An exposed phenylalanine, set among acidic residues on a helix, marked the site where an antibody Fv was modelled against ribonuclease VapC from Nitrobacteraceae. Every structure and binding effect described here was computed rather than measured.

Target: MIVMDASAALAMFLDEREHLANDELFESLADQQFVVPAHWHAEIGNALTTNVRRGRLTPDKLEYALHNLKILEVITQSPPEFDDIAVAVRRALDSGLTYYDELYVRLAEFRNLPLFTFDGQMRKAARQRGVEILPG

Starting antibody: VH: EVTLKESGPALVKPTQTLTLTCTFSGFSLKNFISGVGWIRQPPGKALEWLANIYGNDEEYYNPSLKNRLTISKDTSKNQVVLTMTNMDPVDTATYYCARQLFFSFRVWGQGTMVTVSS VL: DIQMTQSPSSLSASVGDRVTITCLASEDDPIFSAWYQQKPGKAPKLLIYAGDNLKSGVPSRFSGSGSGTDYTLTISSLQPEDFATYYCQQKDIEEVTFGGGTKVEIK

The predicted pose of the binder on its target:
């Protein structure tokens, strides 16, 4: 199983070809089940809406992205309880992450799963916490 | 190592149904990212895509042939099966199976020649 | 339905020549394009995927580019092992289409 960052999922189905230049990454993602934090769906919806409004995503590419995201059949982690929020806020501040980005790194850490992300700050925080990162 | 191998009859009579099996190793079909496709090539002619099947059970068919084609998988045996009905001499071709990963056919089987004649 | 026009259908060239092959697609979607090499009696091999990404192990003399609906495969300095047939591919959600092929022959 792999924890999947929303921005990395969108890169697979949008015009961000420089992120796709790694054959080893594709093999690492093949045959895998994906786990996401509860806010992943909201991030996906917001990013797709924003890209359409700004003219970065055509209607045909939007429908393609929606289809492919649905068929990934991601496993959604339950939302955190309030007491978990305080710990996550402190760790996010210590790592220079947004709270949303912290939830990805925390999920990967607690489940002992690799984290799929291109985000440099998430990768740095994950590395410091002993979380395996994809691409490596 | 990823490998695929086609198996089936070398000779089929017109109107008969062709059944081809693709046996693969080195991967499994778990999601949309990984798929197996069938492509054919008549002697001296271009490649023609027939069908794809993915780990999420999505199936797609060449629109001009879809009424004659069925693709299925048996994940316990690492096999994908193509069935093509009502064979005709124009269907004489080499039939390939190939692994699709991220929108391209990255590893191909060696192909199997199927001749359709009476 | 995706329409693909690949040109030329054949060409003759000498070792060391720069070779350019083009495909005209009916849809502008470079993420779903690819180029394949096929030698006689062999299965095709992937060269270029997602417009301009070189498959691991493919020599750097091969390159791909795309502009709108025009996709190009270039061999910067043709080698003896590059005499083969080349196919472009385009894909949408539901279907895959191959170009008609370009046979590259020694002059």
């Amino acid at each position: 199983m792999i924890v999947m960052d929303a921005s990395a999922a969108l890169a697979m189905f949008l015009d961000e070809r420089e992120h796709l230049a790694n054959d080893e990454l594709f093999e690492s993602l093949a045959d895998q089940q994906f786990v996401v934090p509860a806010h992943w769906h909201a991030e996906i919806g917001n990013a797709l809406t924003t890209n359409v409004r700004r003219g970065r995503l055509t209607p045909d590419k939007l429908e393609y992205a929606l289809h492919n995201l649905k068929i990934l059949e991601v496993i959604t982690q339950s939302p955190p309880e309030f007491d978990d929020i305080a710990v996550a806020v402190r760790r996010a501040l210590d790592s220079g992450l947004t709270y949303y980005d912290e939830l990805y790194v925390r999920l990967a850490e607690f489940r002992n799963l690799p984290l799929f992300t291109f985000d440099g700050q998430m990768r740095k925080a994950a590395r410091q916490r002993g979380v395996e990162i994809l691409p490596g | 190592e990823v490998t695929l191998k086609e198996s089936g009859p070398a000779l089929v009579k017109p109107t008969q149904t062709l059944t081809l099996t693709c046996t693969f190793s080195g991967f499994s079909l778990k999601n949309f990212i990984s798929g197996v496709g069938w492509i054919r090539q008549p002697p001296g002619k271009a490649l023609e895509w027939l069908a794809n099947i993915y780990g999420n059970d999505e199936e797609y068919y060449n629109p001009s042939l879809k009424n004659r084609l069925t693709i299925s998988k048996d994940t316990s045996k690492n096999q994908v099966v193509l069935t093509m009905t009502n064979m005709d001499p124009v269907d004489t071709a080499t039939y390939y199976c190939a692994r699709q990963l991220f929108f391209s056919f990255r590893v191909w089987g060696q192909g199997t020649m199927v001749t359709v004649s009476s | 339905d995706i329409q693909m026009t690949q040109s030329p259908s054949s060409l003759s060239a000498s070792v060391g020549d720069r070779v350019t092959i083009t495909c005209l697609a009916s849809e502008d979607d470079p993420i779903f394009s690819a180029w394949y090499q096929q030698k006689p009696g062999k299965a095709p091999k992937l060269l270029i995927y997602a417009g301009d990404n070189l498959k691991s192990g493919v020599p750097s003399r091969f390159s791909g580019s795309g502009s709108g609906t025009d996709y190009t495969l270039t061999i910067s300095s043709l080698q003896p092992e590059d005499f083969a047939t080349y196919y472009c591919q385009q894909k949408d959600i539901e279907e895959v289409t191959f170009g008609g092929g370009t046979k590259v022959e020694i002059k």

Antibody residues are labelled VH or VL and numbered sequentially along each chain. Unlabelled residues belong to the target.

The first trial made VL A50Q/D52S in CDR-L2, where the alanine grazed R17 and the aspartate had no lasting partner. Predicted binding improved, and this design became the current lead. VL Q50 hydrogen-bonded to R17 through its backbone, although VH R99 lost a salt bridge to D31. Either the new bond or the removal of negative charge near an acidic site may have helped.

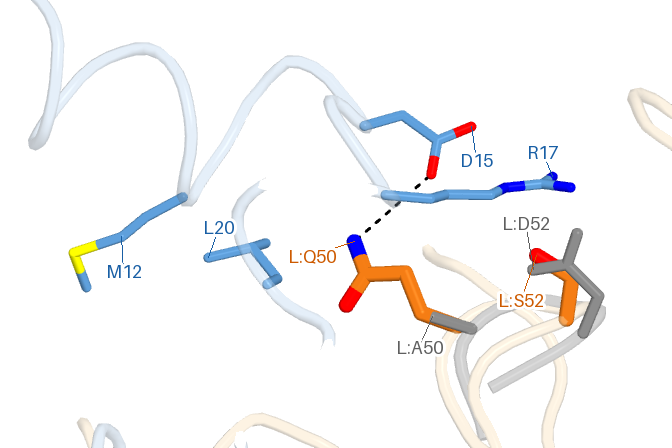
VL A50Q/D52S beside M12, D15, R17 and L20, with old side chains gray, new ones orange and target residues blue. Dashes in these pictures mark polar contacts in a single prediction; some don't hold up in repeat predictions, and the text doesn't count them.

The second trial combined VH I33W/R106K with VL N53Q. VH I33 in CDR-H1 lay against M12, L29 and F34, VH R106 in CDR-H3 paired with D23 and touched F26, and VL N53 met R17 and A21. The variant ranked far worse and could not be placed reliably on the target. Tryptophan may have been too bulky for the isoleucine's hydrophobic niche, though its effect was not isolated.

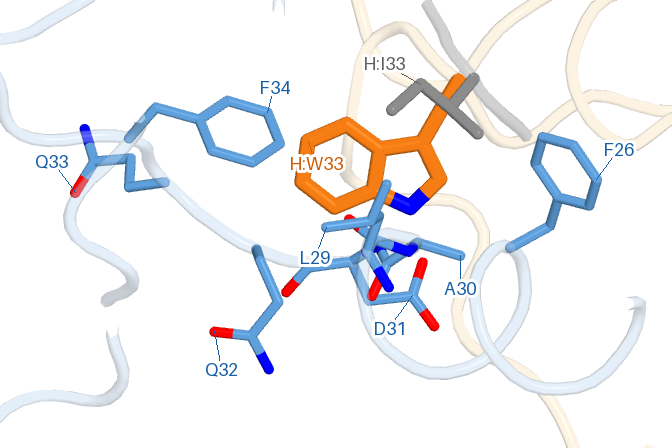
VH I33W, laid onto the earlier design's pose, near L29, A30 and F34.

Next came VH S28R with VL P30A/S56G. VH S28 and VL S56 made backbone hydrogen bonds to D31 and D23 respectively, while VL P30 rested on K61 and Y64. Predicted binding was essentially unchanged, and the edits were dropped. The arginine formed a salt bridge with D31, but both smaller VL residues nearly lost contact, so gains and losses may have cancelled.

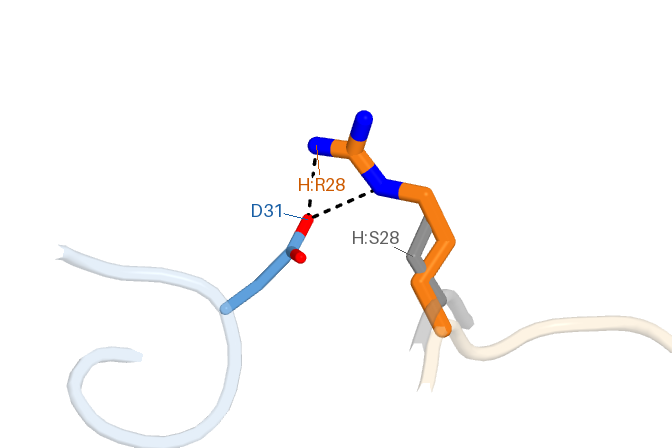
VH S28R next to D31.

The fourth trial reworked CDR-H1 with VH S28L/K30I/F32G. The serine and lysine both touched D31, and the phenylalanine lay on F13 and I71. This combination outperformed the current lead in silico and replaced it. VH L28 kept the D31 contacts, VH I30 reached D31 and Q32, and VH G32 formed a backbone-to-backbone hydrogen bond with I71. Lacking a side chain, glycine plausibly let the loop come closer, although all three edits may have contributed.

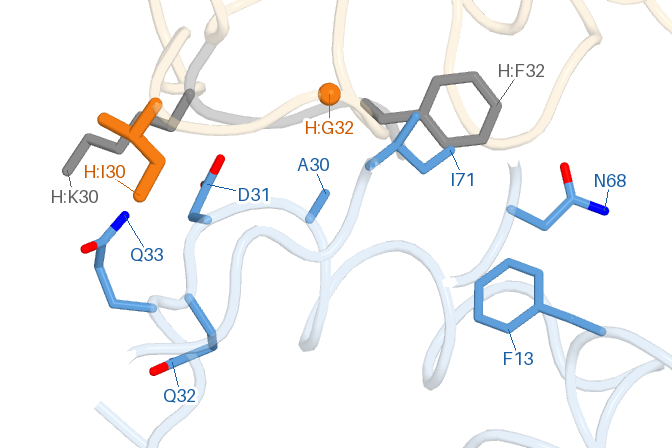
VH K30I/F32G with F13, D31, Q32 and I71.

The fifth trial tested VH F103Y alone, at a CDR-H3 position whose ring leaned on N68. Predicted affinity increased, and the edit was kept. Tyrosine preserved the packing and added a hydrogen bond to N68. Its hydroxyl probably explained the gain, since an amide beside an aromatic ring offers a polar partner that phenylalanine cannot use.

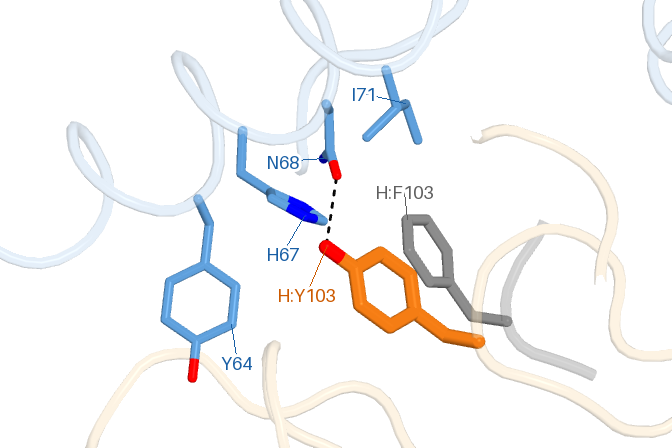
VH F103Y among Y64, H67, N68 and I71.

In the sixth trial, VH L28S accompanied VL K55R/I93F. The leucine contacted D31, the lysine formed a salt bridge with D23, and VL I93 in CDR-L3 nestled against E63, Y64 and H67. The result was inferior by the score. VH S28 all but left D31, and VL R55 switched from D23 to E27, whereas VL F93 kept the isoleucine's partners. The lost D31 and D23 interactions were a possible cause, as was a poorer fit of the ring.

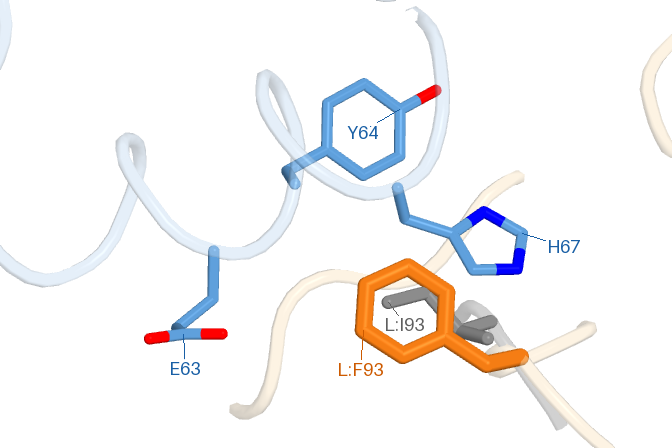
VL I93F facing E63, Y64 and H67.

The seventh trial introduced VH N31W/R99H and VL N53Q. VH N31 hydrogen-bonded to the backbone of A30 and Q32, VH R99 paired with E27, and VL N53 by now had no stable contact. Predicted binding was sharply reduced, and no dependable complex emerged. Tryptophan could hardly reproduce the small amide's bonds, and a mostly neutral histidine would be a poor partner for glutamate, so either might have been responsible.

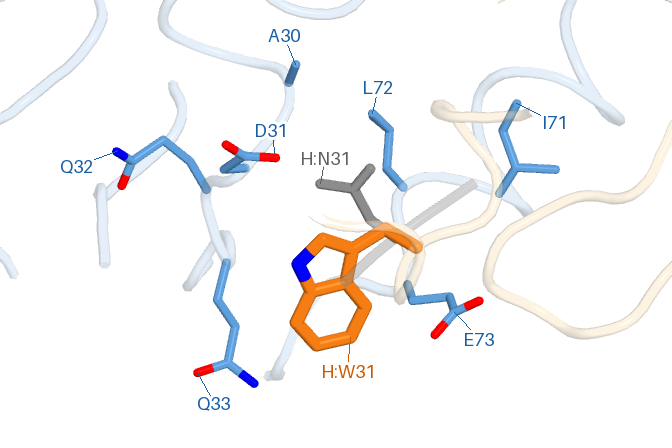
VH N31W near A30, Q32, I71 and E73.

VH G32W and VL Y49I/I93Y followed. The glycine bonded to the I71 backbone, the framework residue VL Y49 hydrogen-bonded to D23, and VL I93 still met E63, Y64 and H67. This variant underperformed by a wide margin in silico, and its position on the target was uncertain. Crowding at the close backbone approach and loss of the tyrosine's hydroxyl were both reasonable explanations.

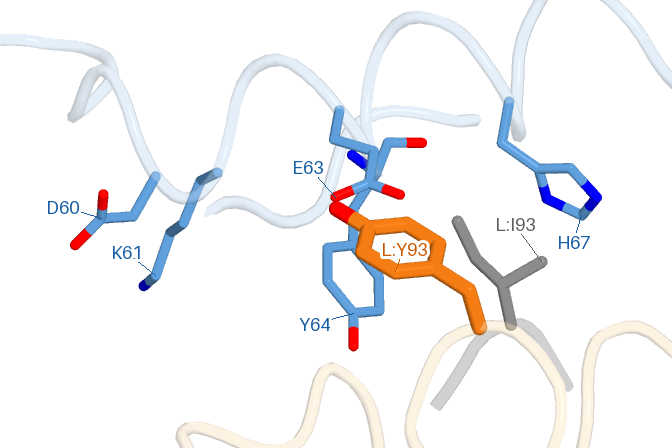
VL I93Y, laid onto the earlier design's pose, beside E63, Y64 and H67.

The ninth trial made two isoleucines polar through VH I33E and VL I93Q. The first was seated against A30, F34 and L72, and the second against E63, Y64 and H67. Predicted affinity decreased steeply, with no trustworthy pose to inspect. Burying a carboxylate among hydrophobic residues is generally costly, which made the glutamate a likely contributor without clearing the glutamine.

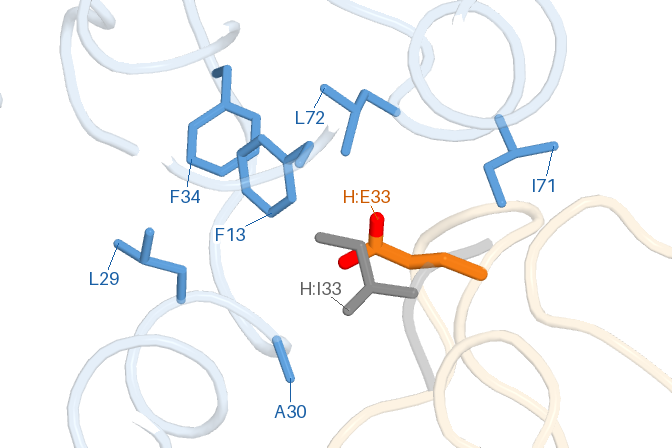
VH I33E among L29, A30, F34 and L72.

The tenth trial paired VH G26R with VL I93T. The glycine only brushed D31, while the isoleucine spanned E63, Y64 and H67. The pair ranked worse than the current lead. The arginine gained no firm contact, and the threonine retained only H67, suggesting that a smaller, more polar side chain covered this helix less well.

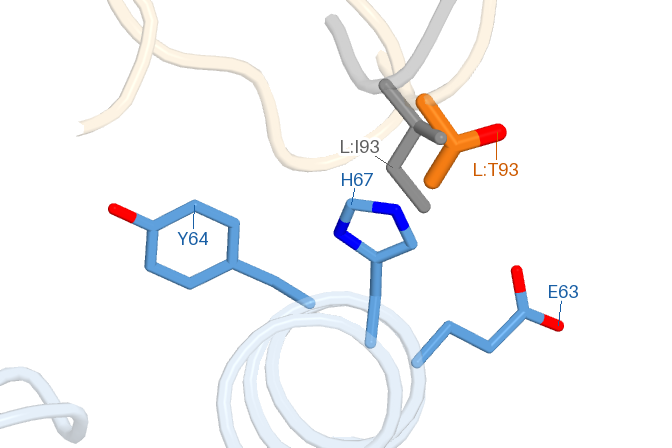
VL I93T opposite E63, Y64 and H67.

The eleventh trial made VH G55S/L101I/R106Y. The glycine in CDR-H2 had no regular partner, the leucine lay on F26 and E27, and the arginine formed a salt bridge with D23. The variant was superior by the score and became the current lead. VH S55 hydrogen-bonded to E73, as did the backbone of VH G32. VH I101 kept the leucine's partners, and VH Y106 settled against D23 and E27. These additions apparently outweighed the loss of the salt bridge and of VH L28's hold on D31, perhaps because VL residues still engaged D23.

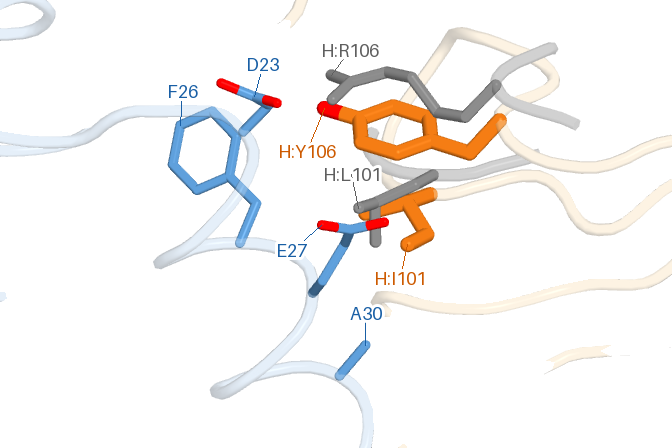
VH L101I/R106Y with D23, F26, E27 and A30.

The twelfth trial joined VH L28H to VL Y49N/S56N. The leucine now only skimmed A30 and D31. VL Y49 and VL S56 both hydrogen-bonded to D23, with the tyrosine also covering N22 and F26 and the serine touching E24. Predicted binding was reduced. VH H28 found no partner, VL N49 scarcely reached the target, and VL N56 kept only its backbone bond. Weaker engagement around D23 seemed the likeliest reason.

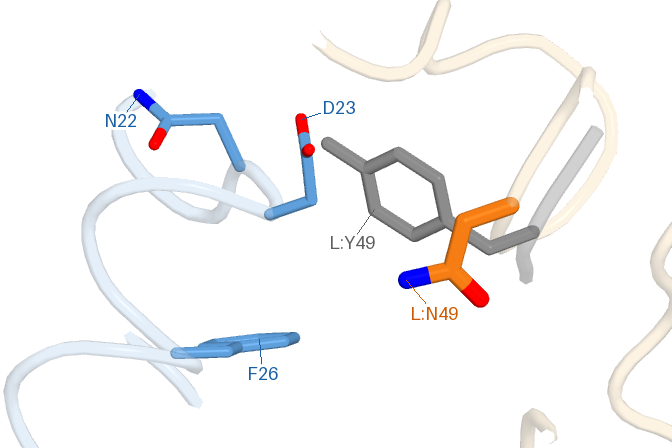
VL Y49N beside N22, D23 and F26.

VL P30N was then tried alone in CDR-L1, where the proline no longer made a persistent contact. The ranking stayed about the same, so the current lead was retained. The asparagine packed and hydrogen-bonded with D60 and Y64, and these added contacts did not explain the lack of a gain.

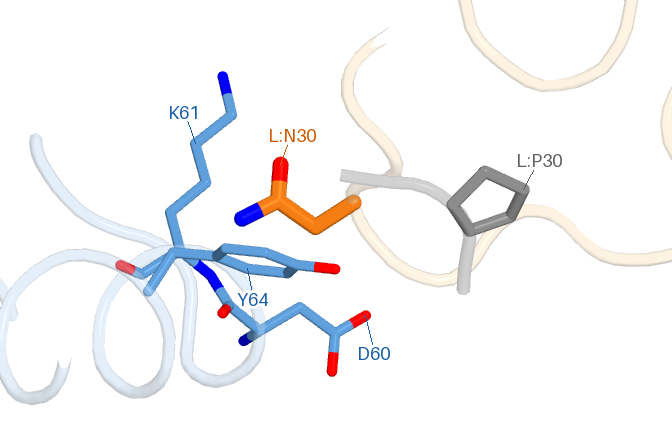
VL P30N near D60, K61 and Y64, with the old binder laid onto the new pose.

The fourteenth trial made VH F27N/R99H/Y106K. The phenylalanine was at the fringe of D31, the arginine now formed a salt bridge with D31, and the tyrosine lay across D23 and E27. The design ranked far worse. VH N27 remained marginal and VH H99 lost contact, while VH K106 paired with D23 but left E27. VL Y49 and VL S56 also lost contacts. The new salt bridge apparently could not compensate for these losses.

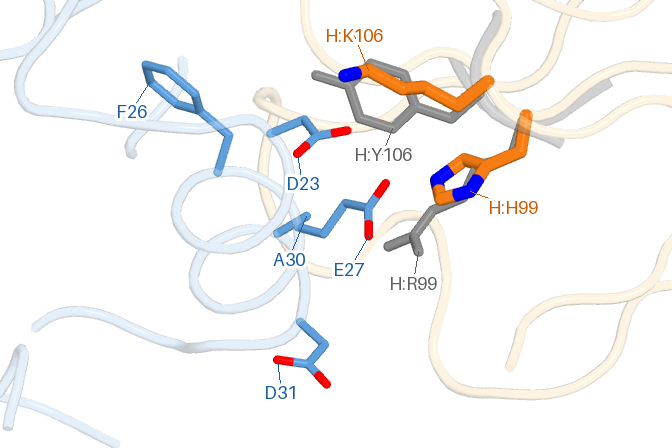
VH R99H/Y106K near D23, F26, E27 and D31.

The best design overall came from the eleventh trial and ranked far better than the start, with a confidently predicted interface. It carried VH S28L/K30I/F32G/G55S/L101I/F103Y/R106Y and VL A50Q/D52S.

Final antibody: VH: EVTLKESGPALVKPTQTLTLTCTFSGFLLINGISGVGWIRQPPGKALEWLANIYSNDEEYYNPSLKNRLTISKDTSKNQVVLTMTNMDPVDTATYYCARQIFYSFYVWGQGTMVTVSS VL: DIQMTQSPSSLSASVGDRVTITCLASEDDPIFSAWYQQKPGKAPKLLIYQGSNLKSGVPSRFSGSGSGTDYTLTISSLQPEDFATYYCQQKDIEEVTFGGGTKVEIK

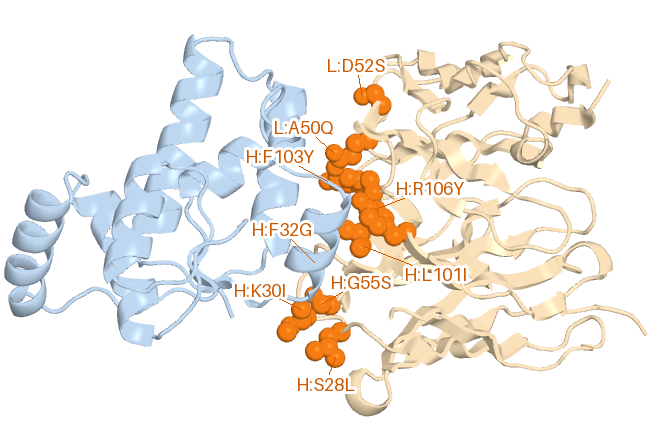
The whole final complex, with the target pale blue, the binder pale orange and side chains that differ from the start as orange spheres.

Against this target, the predictions favored a hydrophobic centre with closely matched polar partners around it. In the centre, aliphatic VH I33 fitted among L29, F34 and L72, while VH I101 and VH F102 covered F26. On the acidic side, the preferred arrangement had positive charges at VH R99 and VL K55, hydroxyls at VL Y49 and VL S56, and a ring at VH Y106. Along the stretch from Y64 to E73, it had glycine at VH 32, serine at VH 55, isoleucine at VL 93 and tyrosine at VH 103, the only gain traced to a single edit. The predictions disfavored designs with tryptophan at VH 31 to 33, an acid at VH 33, histidine at VH 99, lysine at VH 106, or replacements for VL Y49 and VL I93, although each of these was tested only alongside other edits.